Target, a thioesterase domain-containing protein: MNQQTYAFTLEMEVRDYECDMQGIVNNSVYQNYLEHARHVYLKTVGIDFKEFTERGINLVVVRAELDYKLPLQSGDRFRVGLNMVRQSPLRFAFYQDILRLPDMKPAVKARIIGTALNGRGRPEIPAELEALMQPGE

Starting binder, an 89-residue minibinder: GKSVTKYYEDEGLLEVYLSMDEWFEELFEKYKDDLELFLEELKKEGKRYLEKALDKLEEEDPDFDEEEIIKDFKDLAAYYTKKIKKLLQ

Folding the sequences together gives this model.
């Protein structure tokens, strides 16, 4: 049994317009699922994106690594799990899994590396994000 | 099935910071088992690396704050030094 502990999970369903003519989810769509889960997570834990914008804080992704394990199909339900980890003093990483339901088989395993730019365009992770991050390895 | 996407290029200040961060990670991975060698290599190569990074910024983004970059370089050095000390405990 694969027992993963996630700081956050979000259940979603594949929509027909996300698929090609064979009913298979286009590879680019998985990044949208991952991004949506990150956005919802951060809002859920109290990050105010409007306030960040007013402070000039810009969260940016600088690298996305996706391993495509099995294709999702039209009508499939899935769960996106994530953990936010400090990668370095300047970078954070989201480790995200897309798990097909109900069998919990991994469809995608991803590492999304980002940083926060302050109002002067310099990487500087705000305290609100510091509080969310698990220690790096 | 593997895909890698890099979203940011041609942003002078950000590019320098990401390169600096990667440089430290590479140095750490190479010398993490020997703090003395890590510090020796950092001392030997760090000044040259920092000067090269600042020269690049002067050409591409002359409004940068040099003192902030030097501080951030030193903070990275301290971070990885502490990390190696913990690993070797």

The site combined a stretch of the target's β-strands with two loops, one carrying P89 and L90, the other R120, R122 and P123. The binder's first helix laid L14, Y17 and L18 against this surface and pointed D21 and E25 at target R91. Its third helix met target P89 with L76 and Y79, and the loop arginines with E68 and D72. The binder's N-terminus made backbone hydrogen bonds to target A64, L66 and Y68. All structures and outcomes here were computed, and none was confirmed by experiment.

Each round mutated the best design so far, which I call the parent.

## Round 1: D21→M

Binder D21, in the first helix, hydrogen-bonded to target S88, lay against L90 and formed a salt bridge with R91. The D21→M mutation severely compromised predicted affinity and was dropped. The mutant could not be placed reliably on the target, so there were no new contacts to read. Methionine has no charge and accepts hydrogen bonds poorly, so it probably removed a polar anchor.

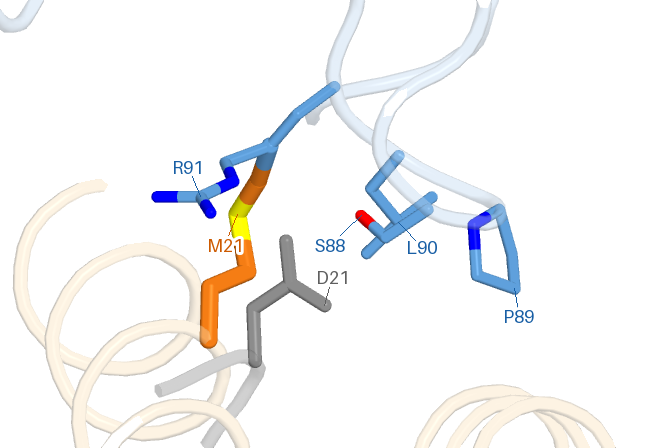
D21→M, with the old side chain in gray, the new one in orange, and target S88, P89, L90 and R91 in blue. In every panel, a dashed line is a polar contact in that particular model; some don't hold up in repeat predictions, and the text doesn't count them.

## Round 2: S3→W

In the binder's N-terminal loop, S3 made a backbone hydrogen bond to target L66 and touched Y68. Applied to the parent, S3→W was about neutral for predicted binding and was not kept. The binder shifted, and the tryptophan settled against target R38, H39, L42, L59, F92 and F94. This largely hydrophobic contact may only have repaid what the old arrangement offered.

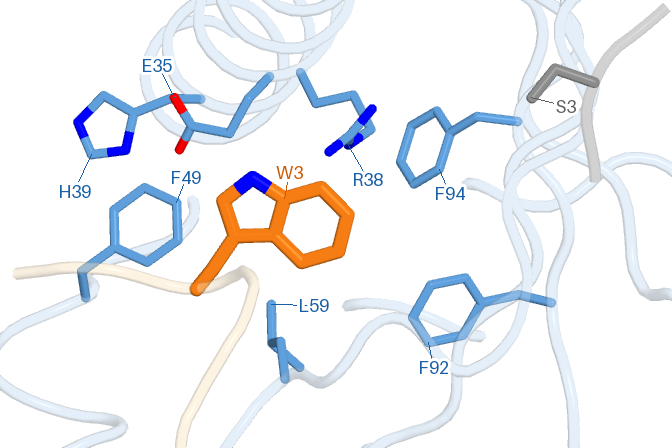
S3→W, with the old binder laid onto the new pose, among target residues including R38, H39, L59, F92 and F94.

## Round 3: Y49→V and Y79→W

Binder Y49, in the second helix, had no stable contact with the target, while Y79, in the third, rested on target P89. With Y49→V and Y79→W together, predicted affinity improved greatly, and the double mutant became the parent. V49 stayed out of the interface, whereas W79 covered target R86 as well as P89. A broad indole suits both a proline ring and the flank of an arginine, making W79 the likelier contributor, but neither mutation was tested alone.

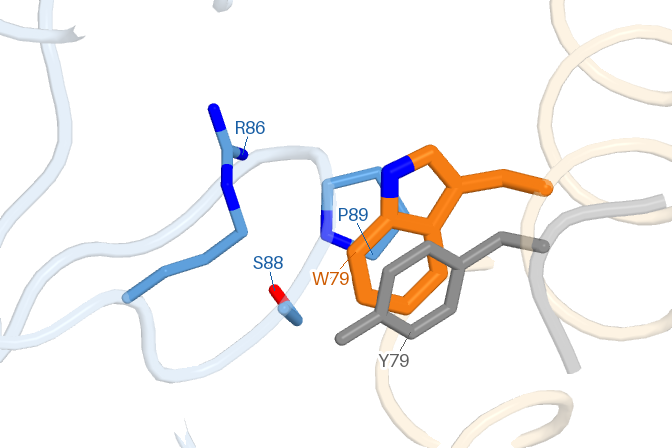
Y79→W beside target R86, S88 and P89.

## Round 4: T5→S

Early in the first helix, binder T5 hydrogen-bonded to target Q31 and, backbone to backbone, to A64. The T5→S mutation left predicted affinity about the same, so the parent stayed. Serine found no lasting partner, the pose moved, and the binder's first three residues lost contacts with target L66, D67 and Y68. This suggested that the N-terminal pairing contributed little.

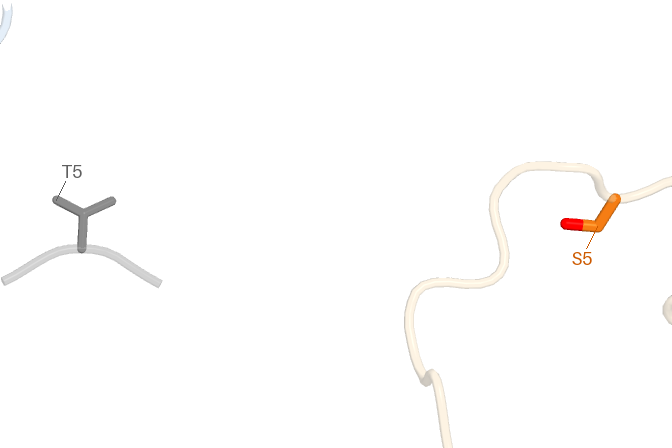
T5→S, with the old binder laid onto the new pose and no target residue near enough to draw.

## Round 5: Y8→S and K83→Y

Binder Y8, in the first helix, made a backbone hydrogen bond to target V61, and K83, in the third, grazed target G136 and E137. Together, Y8→S and K83→Y were roughly neutral for modelled binding, and neither was retained. S8 had no persistent contact and Y83 only brushed target G136. Binder K2 and L13 also let go of target D67 and R122, respectively. Neither mutated position seemed important, though opposing effects could have cancelled.

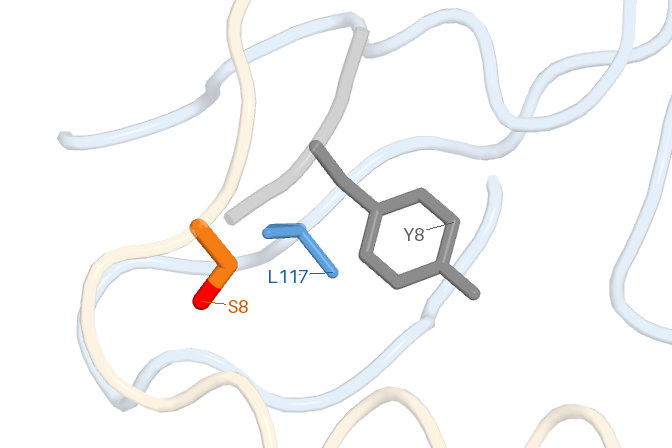
Y8→S near target L117, with the old binder laid onto the new pose.

## Round 6: E22→W

Binder E22, in the first helix, only just reached target R91. With E22→W, predicted affinity worsened, and the glutamate stayed. The tryptophan found nothing to hold, the binder moved, and its N-terminal contacts were lost. Those contacts had gone without penalty in round 4, so I suspect instead the loss of negative charge near the arginine, or the added bulk.

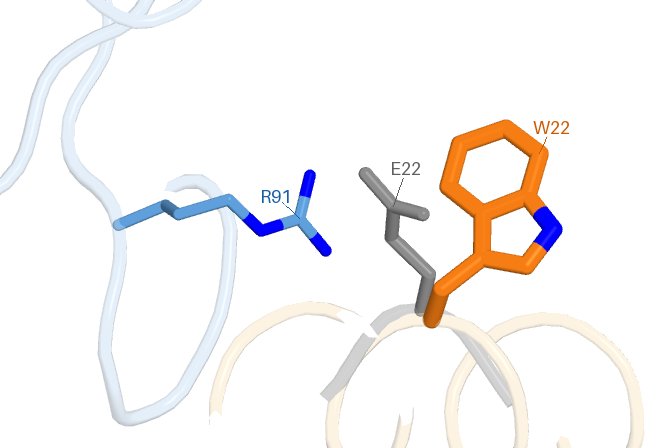
E22→W beside target R91.

## Round 7: E68→N

From the third helix, binder E68 formed salt bridges with target R120 and R122 and lay along the latter. The E68→N mutation compromised predicted affinity and was discarded. Asparagine kept none of these contacts. Being both shorter and neutral, it probably lacked the reach and the charge to engage the arginines.

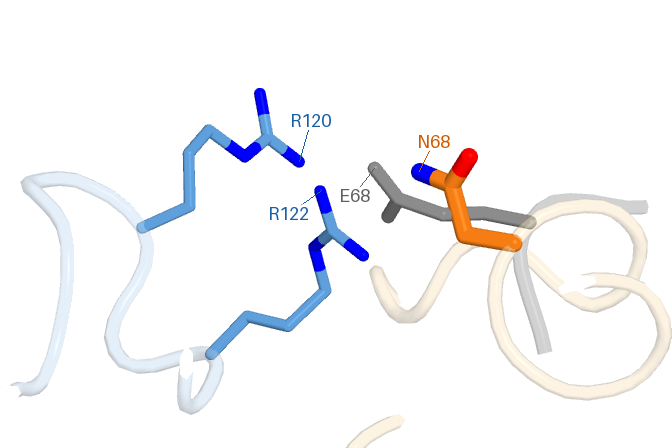
E68→N with target R120 and R122.

## Round 8: Y7→E

Binder Y7, in the first helix, hydrogen-bonded to target Q31 and leaned on Q31, V61 and A64. Applied to the parent, Y7→E made little difference to computed binding and was not adopted. Glutamate made no stable contact, and the N-terminal pairing came away again as the pose shifted. Even a well-connected aromatic seemed dispensable at this end of the binder.

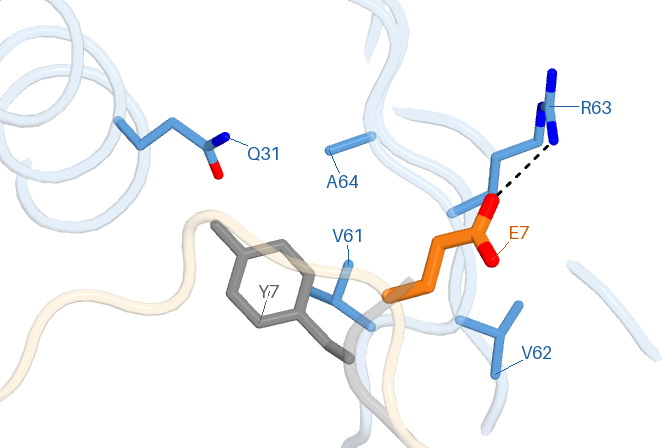
Y7→E near target Q31 and V61 through A64.

## Round 9: D72→E

Binder D72, in the third helix, formed a salt bridge with target R122. After D72→E, predicted affinity was essentially maintained, and the parent was unchanged. The longer side chain gave up the bridge and lay against target L90, while binder G1 and S3 lost their backbone bonds to the target. Either the new contact compensated, or the bridge mattered little with binder E68 already serving that arginine.

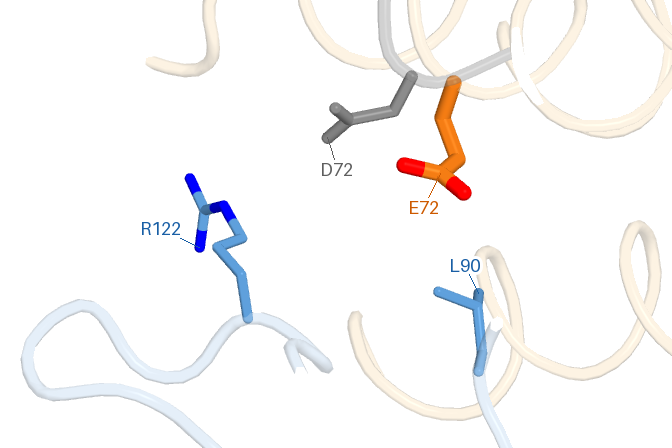
D72→E with target L90 and R122.

## Round 10: E68→R and L76→R

On the third helix, binder E68 paired with target R120 and R122, and L76 covered target P89 and L90. The E68→R and L76→R mutations sharply reduced predicted affinity and were rejected. No trustworthy pose emerged. One arginine presumably faced like charges while the other put a charge on a nonpolar patch, but their shares of the damage could not be separated.

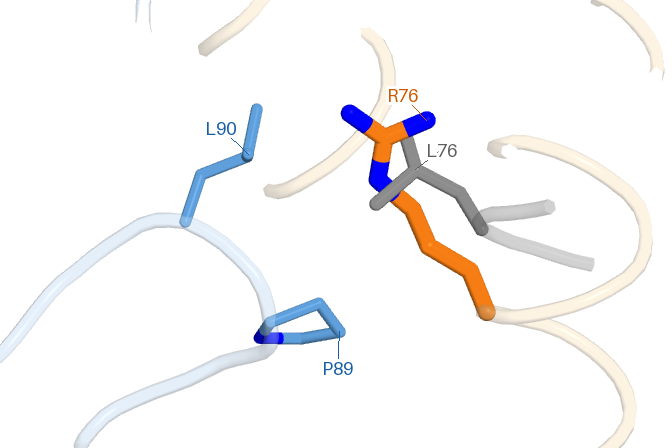
L76→R beside target P89 and L90.

## Round 11: L76→H

Binder L76 made a simple hydrophobic contact with target P89 and L90. Applied to the parent, L76→H favored binding in the prediction and was carried forward. Histidine touched the same residues, but the pose shifted: binder D21 gained a hydrogen bond to the backbone of target L90, and the N-terminal pairing was released. The compact, flat ring may have let the first helix seat better against this loop.

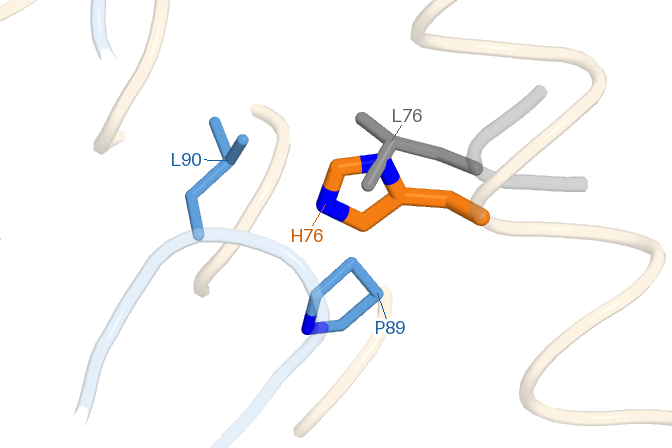
L76→H beside target P89 and L90.

## Round 12: E25→D

Binder E25, in the first helix, now hydrogen-bonded to target Q87 as well as forming its salt bridge with R91. With E25→D, computed affinity worsened, so glutamate was retained. Aspartate kept the salt bridge but lost the hydrogen bond. Since the charge was unchanged, the extra methylene of reach was probably what counted.

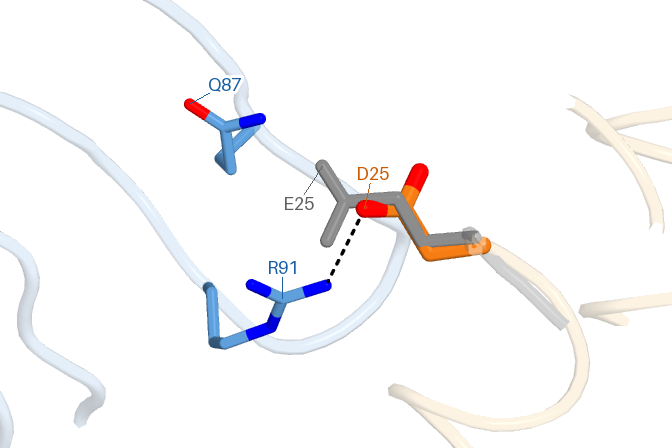
E25→D with target Q87 and R91.

## Round 13: D61→W and E68→Q

Binder D61 sat in a loop without a regular target contact, while E68 bridged target R120 and R122. The D61→W and E68→Q mutations spared predicted affinity, but did not displace the parent. W61 stayed unengaged. Q68 lost the salt bridges yet lay against target R122, and in the shifted pose binder D72 regained its bridge to that arginine. Glutamine's length and this backup may explain why it fared better than asparagine had, although the parent differed and a second mutation was present.

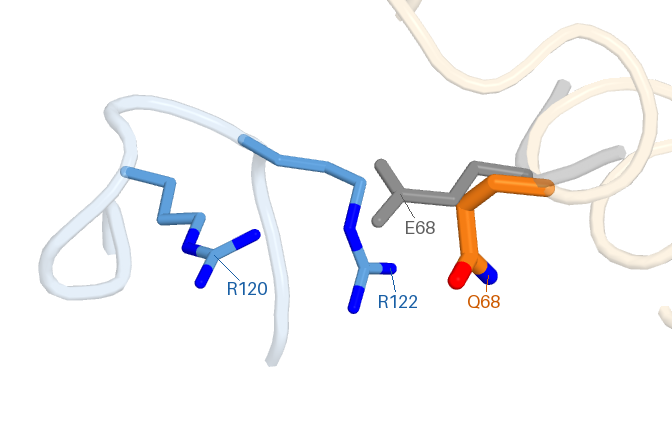
E68→Q with target R120 and R122.

## Round 14: H76→M

Binder H76 rested on target P89 and L90. Applied to the parent, H76→M disfavored modelled binding and was not kept. Methionine covered the same pair, and binder D72 regained its salt bridge with target R122, but D21 lost its bond to the target's L90 backbone. That supported the idea that histidine helped through the seating it allowed, beyond simply covering the patch.

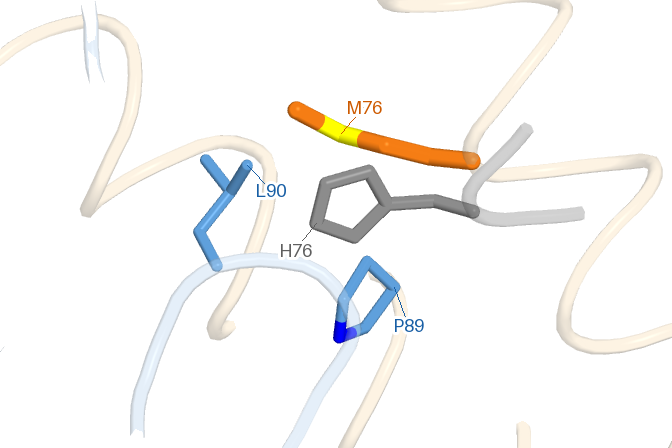
H76→M beside target P89 and L90.

## Round 15: Y8→I

In this parent, Y8 of the binder's first helix no longer held any consistent target contact. With Y8→I, predicted affinity stayed about level, and tyrosine remained. Isoleucine was equally unengaged, which fitted the earlier tolerance of serine here.

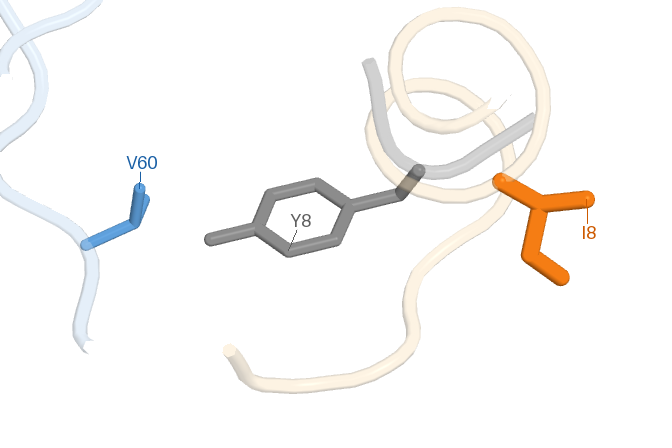
Y8→I near target V60.

## Round 16: L18→A and H76→F

Binder L18, in the first helix, sat against target V62 and R91, and H76 against target P89 and L90. The L18→A and H76→F mutations badly compromised predicted affinity, and both were dropped. F76 still covered its patch, but A18 scarcely reached target R91. The pose shifted and the N-terminal pairing returned, while binder D21 lost its contacts with target L90 and E25 its bridge to target R91. Removing leucine's bulk and replacing histidine could each have unseated these acids, and the pair did not distinguish them.

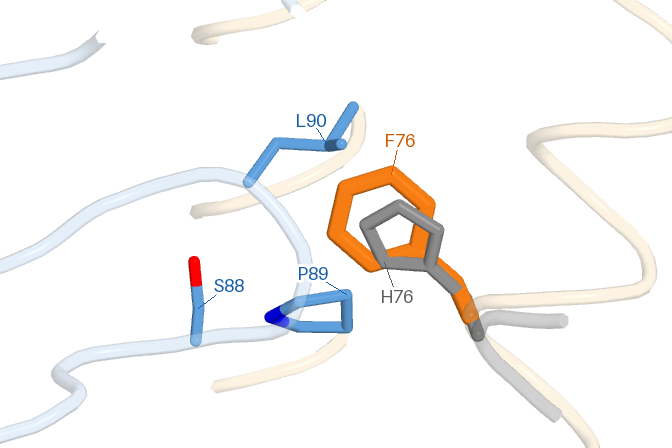
H76→F beside target S88, P89 and L90.

## Round 17: L14→M

Binder L14, in the first helix, touched target P123. Applied to the parent, L14→M favored predicted binding and was kept. Methionine reached target L117 as well as P123. As the pose adjusted, binder D10 and L13 met target G121, and L18 met target T115. The longer, flexible chain probably fitted this nonpolar surface better and let the helix settle against it.

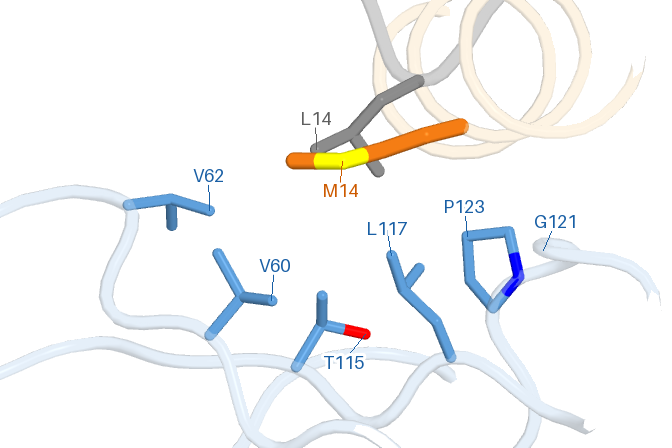
L14→M among target V60, V62, T115, L117, G121 and P123.

## The best design and what the target favors

The best design carried L14→M, Y49→V, L76→H and Y79→W. Its predicted binding was far better than that of the starting binder, and its interface was modelled with confidence.

Final binder: GKSVTKYYEDEGLMEVYLSMDEWFEELFEKYKDDLELFLEELKKEGKRVLEKALDKLEEEDPDFDEEEIIKDFKDHAAWYTKKIKKLLQ

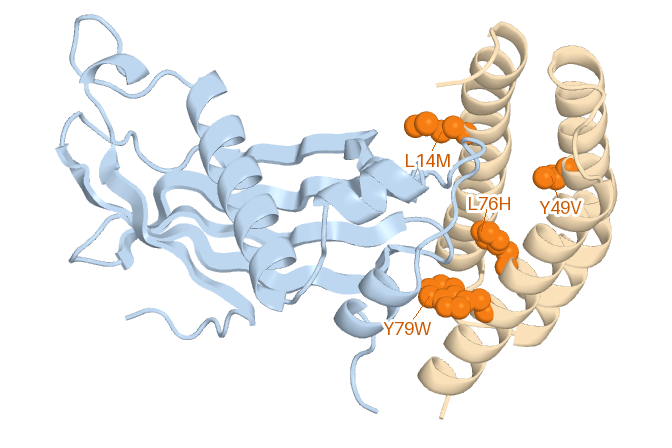
The final complex, with the target in pale blue, the binder in pale orange and the side chains that differ from the start as orange spheres.

The predictions favored a binder that gripped the target's R86–R91 segment and the surface from T115 to P123 with two helices. On the first helix, they favored aspartate at 21, bonding to target S88, R91 and the L90 backbone, and glutamate at 25, long enough to serve both Q87 and R91. Beside these acids lay a hydrophobic face: methionine at 14 against target L117 and P123, probably a side chain of leucine's bulk at 18, and Y17, which was never varied.

On the third helix, the predictions preferred histidine at 76 to leucine or methionine over target P89 and L90. Tryptophan at 79 probably helped by spanning target R86 and P89, though it arrived together with V49. Position 68 appeared to need enough length to reach target R122, with glutamate retained and glutamine tolerated in one pairing.

The changes to avoid, by these predictions, were replacing the acids near target R91 with hydrophobic residues, shortening the side chain at 25 or 68, putting arginines at 68 and 76 together, and combining alanine at 18 with phenylalanine at 76. Mutations among the binder's first eight residues made little difference to predicted binding, however convincing their starting contacts looked.